The target was the multiple antibiotic resistance protein MarR from Pelagimonas.

Target sequence: MKTSKIAQPMPLPIGSLLHHLARRIETETSEALCDINLPLREFSLLIRLSVHPGLCQRDYAEQLAVDVSTFGRMVDRLVHQGLLERRNMPVDRRSKSLRLLPAGQDRLAAGYVHVAAVEKRVLAPLPPDQQQTFRTMLGLLSPPQDG

Starting minibinder sequence: SESLKEIFRKFKEKFEGMKKWSVKSARKFIKDFQKQVKPKTDDENIEFAFSVLYAVLNIIKKRSEKSGDDDDGSSELRQVLEWFFFHIQSLLDQ

Folding the sequences together gives this model.
């Protein structure tokens, strides 16, 4: 009883480990995106427009967990920069859609490159074969995506 | 003829089998993939995804030319290609 128990620290719960890792990635990603003048929430909007096009603006605001007025200012900023435009839907039951312009496409691409560099740095302590295993395990543990 | 989903699966398997990427090899791979996809769909979102990949390749190429290249972008290219395949899968599952 007195020999080994003191030398064996209890492992942290995986929720704590994942929370710390997620915060690190978010912080480093936001810093990297500053180099291309792309706040993380705006980068997230560009991704969602690519993955789930055709939703109304309220749905995108909800997915980003921002109120409608904050979302409107985000879209206005992106439109002012020439990255997005608002367009009427051909079969529109209520609202305008958002479309990326060529400059927005370039900004989204730059965002992906910066995020990839952050992830390369974060995963660097793992051997390359374990990096792929880690990504696979995260995918298996995450809730199913739309489908 | 092959379905879009079968073409996607074929190229995903090719991607998973390749260990090292350069801008040149990635461009050839994406071009071959797009060539087989194009007659199978008019989906603007799929065309947009390819356009983003070409934009990524151009950024990495320009960065490599500027820096004198202590990193050829191989790991970034792999990660972006992984996100691309996830993105296309999401579009196909709609």
């Amino acid at each position: 009883m007195k020999t080994s128990k003191i030398a064996q620290p209890m492992p942290l719960p995986i929720g704590s480990l994942l929370h710390h890792l997620a915060r690190r990635i978010e912080t480093e990603t936001s810093e990297a995106l500053c180099d291309i003048n792309l706040p993380l929430r705006e980068f997230s909007l560009l991704i969602r427009l690519s993955v789930h096009p055709g939703l109304c603006q309220r749905d995108y605001a909800e997915q980003l967990a921002v109120d409608v007025s904050t979302f409107g200012r985000m879209v206005d900023r992106l439109v002012h920069q020439g990255l997005l435009e608002r367009r009427n839907m051909p079969v529109d039951r209520r609202s305008k859609s958002l479309r990326l312009l060529p400059a927005g496409q370039d900004r989204l691409a730059a965002g992906y490159v910066h995020v990839a560099a952050v992830e390369k740095r974060v995963l660097a302590p793992l051997p390359p074969d374990q990096q792929q295993t880690f990504r696979t395990m995260l995918g298996l543990l995450s809730p199913p995506q739309d489908g | 003829s092959e379905s879009l989903k079968e073409i996607f699966r074929k190229f995903k398997e090719k991607f998973e089998g390749m260990k090292k990427w350069s801008v040149k090899s990635a461009r050839k791979f994406i071009k071959d993939f797009q060539k087989q996809v194009k007659p199978k769909t008019d989906d603007e979102n799929i065309e947009f995804a390819f356009s983003v990949l070409y934009a990524v390749l151009n950024i990495i190429k320009k960065r490599s030319e500027k820096s004198g290249d202590d990193d050829d972008g191989s790991s970034e290219l792999r990660q972006v290609l992984e996100w691309f395949f996830f993105h296309i899968q999401s579009l196909l599952d709609q």

Every structure and outcome described here reflects a computational prediction of the interface, and none was measured in a laboratory.

## Candidate 1: His87→Asn

The starting design served as the template, the best design so far, against which each candidate was compared. His87, in the binder's fourth helix, rested against target Val51.

The His87→Asn variant was predicted to lose much of its affinity. No reliable binding arrangement emerged. Asparagine offers less packing surface than a histidine ring, but that small difference did not readily explain so large a decline.

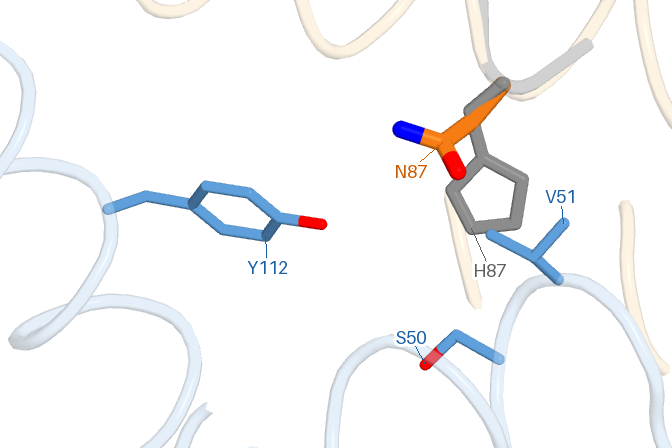
His87→Asn is overlaid on the template's pose, with the old side chain in gray, the new one in orange, and target Ser50, Val51 and Tyr112 in blue. Dashes in these pictures mark polar contacts in a single prediction; the text goes by what most predictions agree on, which may be fewer bonds.

## Candidate 2: Ser51→Gln + Ile59→Leu

Both substitutions lay in the binder's third helix. Ser51 grazed target Gln105, while Ile59 lay against target Ala109, Ala110 and Val113.

Ser51→Gln + Ile59→Leu rendered the binder far less potent in the prediction, and its placement became uncertain. Leucine branches differently and may have fitted the alanine-rich surface poorly, or the longer glutamine may have crowded the interface. Neither substitution was tested alone.

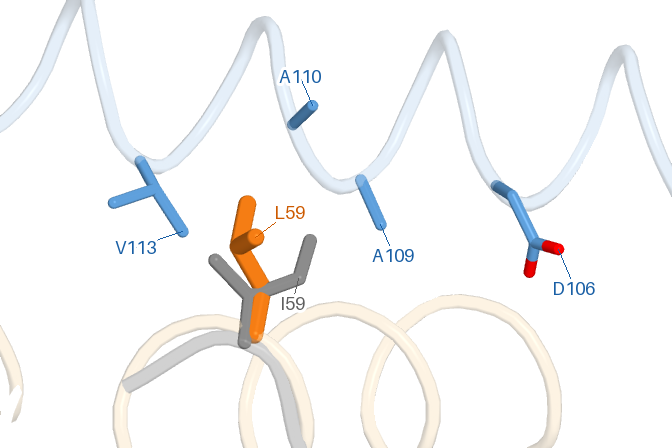
Ile59→Leu is overlaid on the template's pose beside target Ala109, Ala110 and Val113.

## Candidate 3: Ala55→Met

Ala55, in the binder's third helix, made only marginal contact with target Asp106 and Ala109.

Predicted affinity for Ala55→Met declined from that of the template. The complex could not be modelled with confidence. A long, flexible methionine may have been hard to accommodate so close to the target helix.

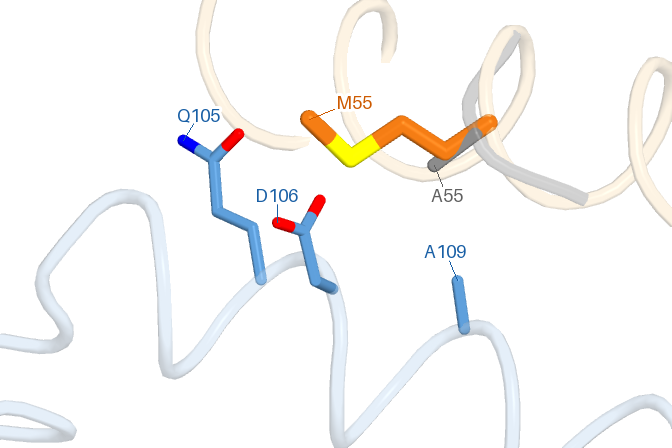
Ala55→Met is shown near target Gln105, Asp106 and Ala109.

## Candidate 4: Arg63→Ala + Glu76→Trp

Arg63, in the binder's third helix, brushed target Val113. Glu76, in the fourth, lay against target Ala116 and Ala117 and formed a salt bridge with Lys120.

The variant's computed affinity for the target decreased sharply, and no dependable pose was found. Tryptophan removed the charge pairing and added considerable bulk against the target helix, which plausibly hurt. The loss of the arginine could also have contributed.

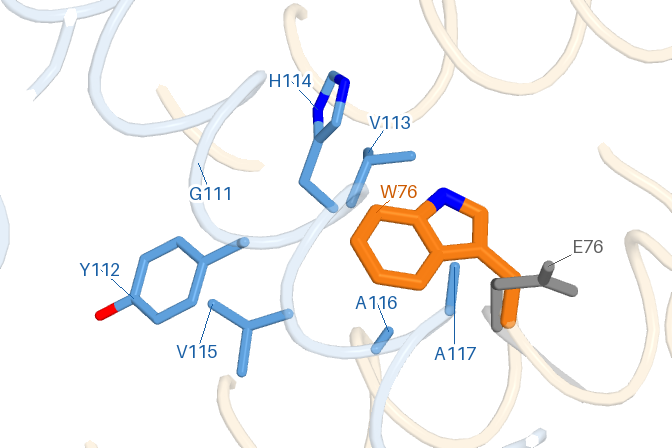
Glu76→Trp is overlaid on the template's pose near target Val113, Ala116 and Ala117.

## Candidate 5: Phe86→Met

Phe86, in the binder's fourth helix, had no persistent contact with the target.

With Phe86→Met, the modelled complex seemed about as tightly bound as before, and the template was retained. Methionine also stayed clear of any steady contact. Exchanging one hydrophobic residue for another probably mattered little at a position outside the binding surface.

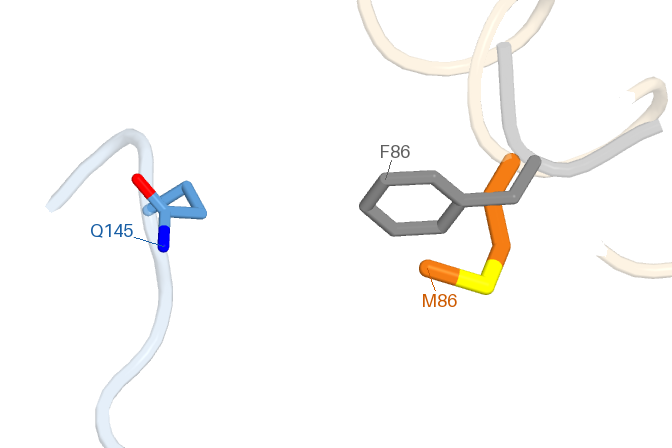
Phe86→Met is shown with target Gln145.

## Candidate 6: Asn45→Ala

Asn45, in the binder's third helix, sat against Pro53 in a target loop.

As a variant of the template, Asn45→Ala was predicted to be a weaker binder. Its position on the target was unresolved. Alanine may have been too short to maintain the proline contact at this edge of the interface.

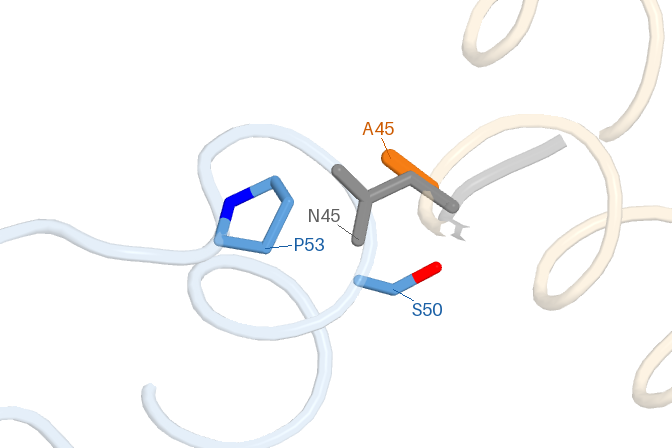
Asn45→Ala is shown near target Ser50 and Pro53.

## Candidate 7: Trp83→Arg

Trp83, in the binder's fourth helix, spread across target Tyr112, Val115, Ala116 and Glu119.

The Trp83→Arg variant suffered a large loss of predicted affinity and had no credible pose. Although arginine could in principle pair with target Glu119, a flexible, charged side chain was probably a poor replacement for a broad aromatic ring on this mostly nonpolar patch.

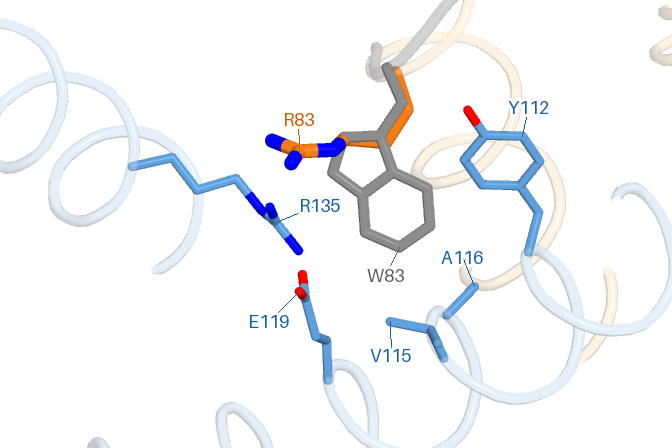
Trp83→Arg is overlaid on the template's pose beside target Tyr112, Val115, Ala116 and Glu119.

## Candidate 8: Val80→Trp

Val80, in the binder's fourth helix, lightly touched target Tyr112 and Ala116.

Val80→Trp was predicted to make the binder much less potent, and the two chains could not be placed together with confidence. The valine's light contact did not necessarily indicate spare room. Tryptophan may have collided with the target helix or disturbed the binder's own packing.

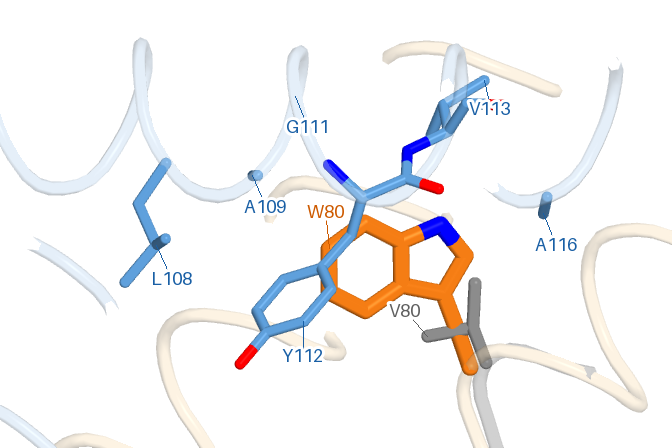
Val80→Trp is overlaid on the template's pose near target Ala109, Tyr112, Val113 and Ala116.

## Candidate 9: Gln79→Glu

Gln79, in the binder's fourth helix, contacted target Ala116 and formed a hydrogen bond with Arg135.

Computed affinity for Gln79→Glu fell far below that of the template, with no trustworthy arrangement of the complex. Glutamate has nearly the same shape as glutamine, so charge was the likely cause. A carboxylate beside nonpolar Ala116 and acidic Glu119 of the target may have cost more than pairing with Arg135 could repay.

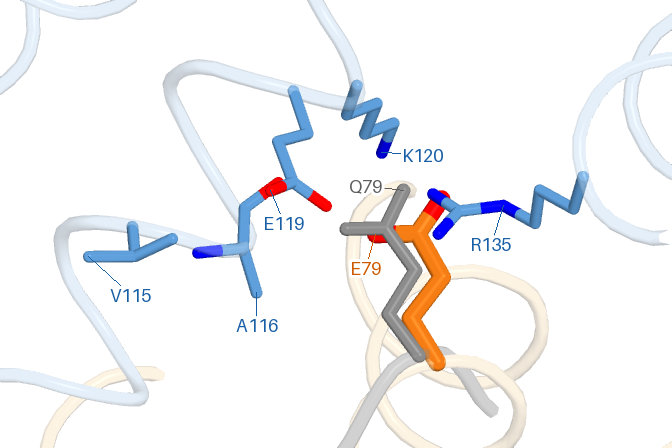
Gln79→Glu is shown among target Ala116, Glu119, Lys120 and Arg135.

## Candidate 10: Gln79→Ile

The same binder glutamine, with its contact to target Ala116 and hydrogen bond to Arg135, was replaced by isoleucine.

The Gln79→Ile variant's predicted affinity increased greatly, and it became the template. Ile79 nestled against target Ala116, Glu119 and Lys120, and binder Glu76 gained packing against Lys120. Glutamate and lysine have nonpolar stems beneath their charged tips, and together with the alanine these probably formed a good seat for a hydrophobic side chain. That would account for both results at this position, and the hydrogen bond to Arg135 appeared dispensable.

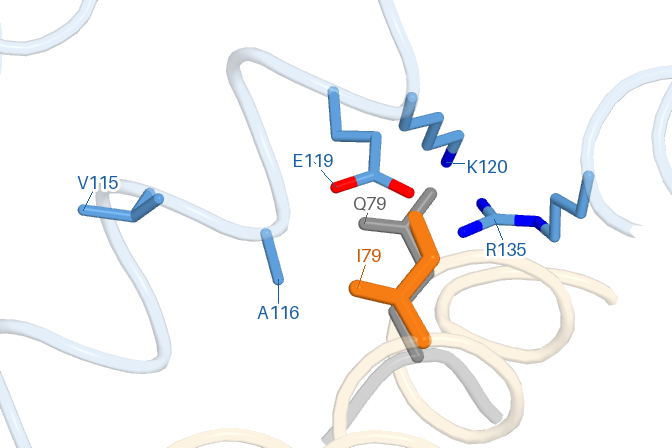
Gln79→Ile is shown among target Ala116, Glu119, Lys120 and Arg135.

## Candidate 11: Ala55→Thr + Ile60→Asn

In the third helix of the new template, Ala55 skimmed target Ala109, and Ile60 rested on target Val113.

With Ala55→Thr + Ile60→Asn, the modelled complex seemed more loosely bound. The binder adopted a different pose, in which Thr55 met target Gln105, Asp106 and Ala109 while Asn60 made no lasting contact. Losing the hydrophobic partner of Val113 was a plausible cause, although the threonine's effect could not be separated from it.

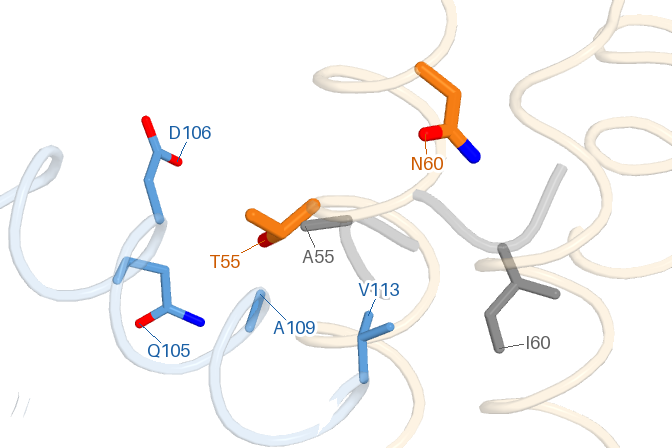
Ala55→Thr + Ile60→Asn is shown with target Gln105, Asp106, Ala109 and Val113.

## Candidate 12: Ala55→Ile

Binder Ala55, still only just reaching target Ala109, was this time substituted alone.

Ala55→Ile was predicted to be about as effective a binder as the template, and it was not carried forward. Ile55 pressed against target Gln105 and Ala109, and binder Asp71 gained a salt bridge with target Lys120. These added contacts brought no clear benefit. The position seemed to tolerate a compact, branched side chain without rewarding it, though the earlier methionine had been tested on a different template.

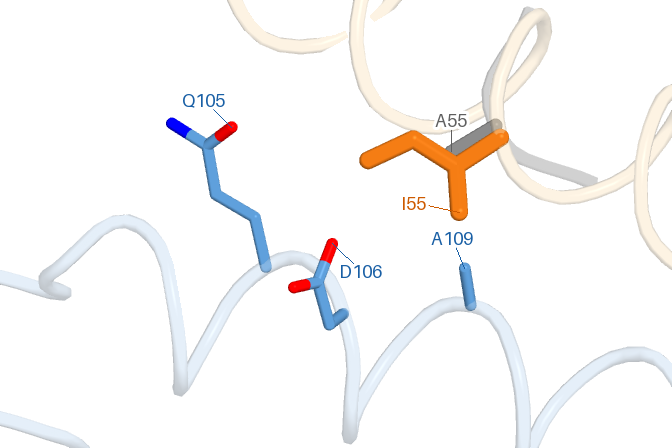
Ala55→Ile is shown near target Gln105, Asp106 and Ala109.

## Candidate 13: Ala49→Asn + Ile60→Leu

In the binder's third helix, Ala49 had no regular contact with the target, and Ile60 lay on target Val113.

The Ala49→Asn + Ile60→Leu variant gained predicted affinity and became the template, carrying both substitutions forward. Asn49 formed a hydrogen bond with the backbone of target Ser50, while Leu60 preserved the contact with Val113. The amide may have added a polar anchor, and leucine may have fitted the valine better, but the gain could not be assigned to either alone.

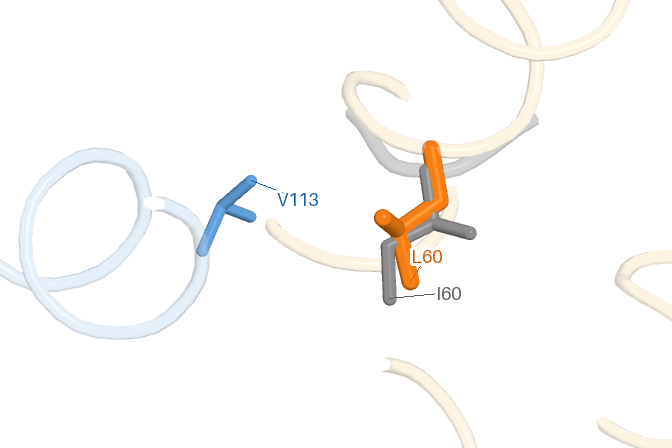
Ile60→Leu is shown beside target Val113.

## Candidate 14: His87→Asn

The first candidate's substitution was repeated on the current template. Here, binder His87 touched target Val51 and also formed a hydrogen bond with Tyr112.

His87→Asn left the binder neither more nor less potent in the prediction, and histidine was kept. Asn87 reproduced both interactions, consistent with an amide standing in for the ring's polar nitrogen. The contrast with the first candidate suggested that the effect depended on the rest of the binder, whose improved interface may have absorbed a change that the starting design could not.

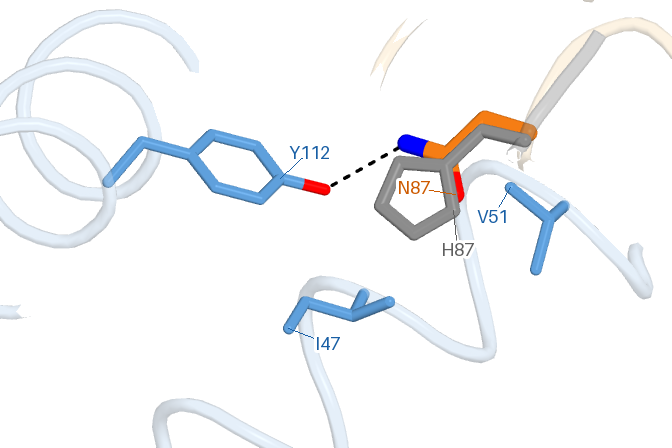
His87→Asn is shown near target Ile47, Val51 and Tyr112.

## Candidate 15: Leu53→Phe

Leu53, in the binder's third helix, made no sustained contact with the target.

Predicted affinity for Leu53→Phe improved on that of the template, and the substitution was adopted. Phe53 reached target Tyr112, probably forming a favorable contact between aromatic rings. Binder His87 also gained packing on Tyr112, Trp83 formed a hydrogen bond with target Glu119, and the backbone of binder Asp72 formed one with target Lys120. Meanwhile, binder Val52 lost contact with target Ala109 and Tyr112, and binder Val56 with Tyr112. The benefit therefore seemed to reflect a repacking around the tyrosine.

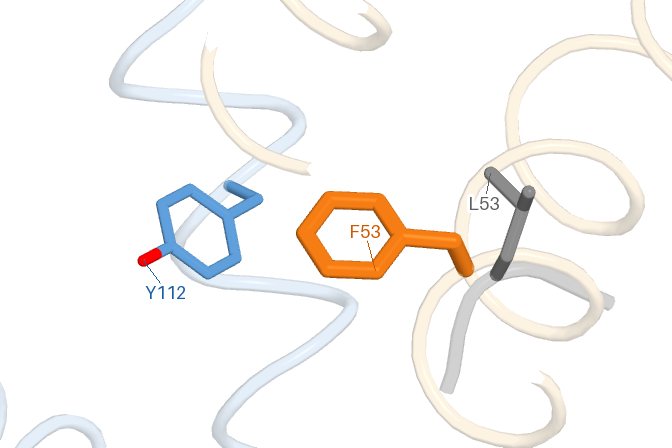
Leu53→Phe is shown beside target Tyr112.

## Final design and what the target favors

The best design overall was candidate 15, which carried Ala49→Asn + Leu53→Phe + Ile60→Leu + Gln79→Ile. Its interface was modelled with confidence, and it was predicted to bind far better than the starting design.

Final sequence: SESLKEIFRKFKEKFEGMKKWSVKSARKFIKDFQKQVKPKTDDENIEFNFSVFYAVLNILKKRSEKSGDDDDGSSELRIVLEWFFFHIQSLLDQ

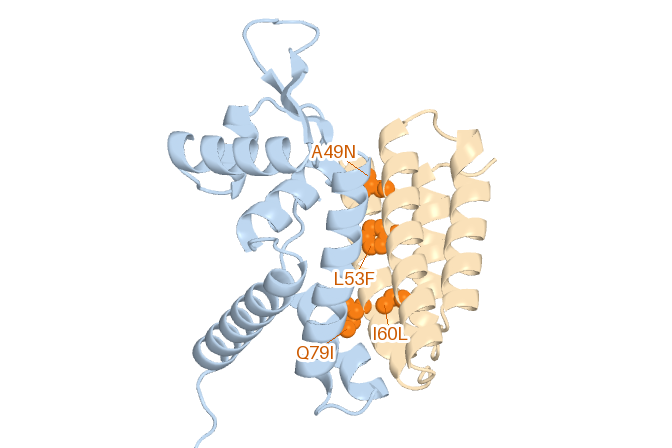
The final complex is shown with the target in pale blue, the binder in pale orange, and the side chains that differ from the start as orange spheres.

The predictions favored hydrophobic coverage of the target helix from Gln105 to Lys120 by the binder's third and fourth helices. Binder position 79 did best with a branched hydrophobic residue against target Ala116, Glu119 and Lys120. Aromatic residues suited binder positions 53 and 83, around target Tyr112 and Val115. Aliphatic residues at binder positions 52, 56, 59 and 60 covered target Leu108, Ala109, Ala110 and Val113, with binder Phe48 extending the surface to target Leu100.

Near target Ser50 to Pro53, the favored design used mainly polar residues. Binder Asn45 met the proline, Asn49 and Gln94 bonded to the target backbone, and either histidine or asparagine at position 87 linked target Val51 and Tyr112 once the interface had improved.

The predictions argued against glutamate at binder position 79, arginine at 83, tryptophan at 80, methionine at 55 and alanine at 45. Tryptophan at 76 and asparagine at 60 also appeared unfavorable, although each was tested only alongside another substitution.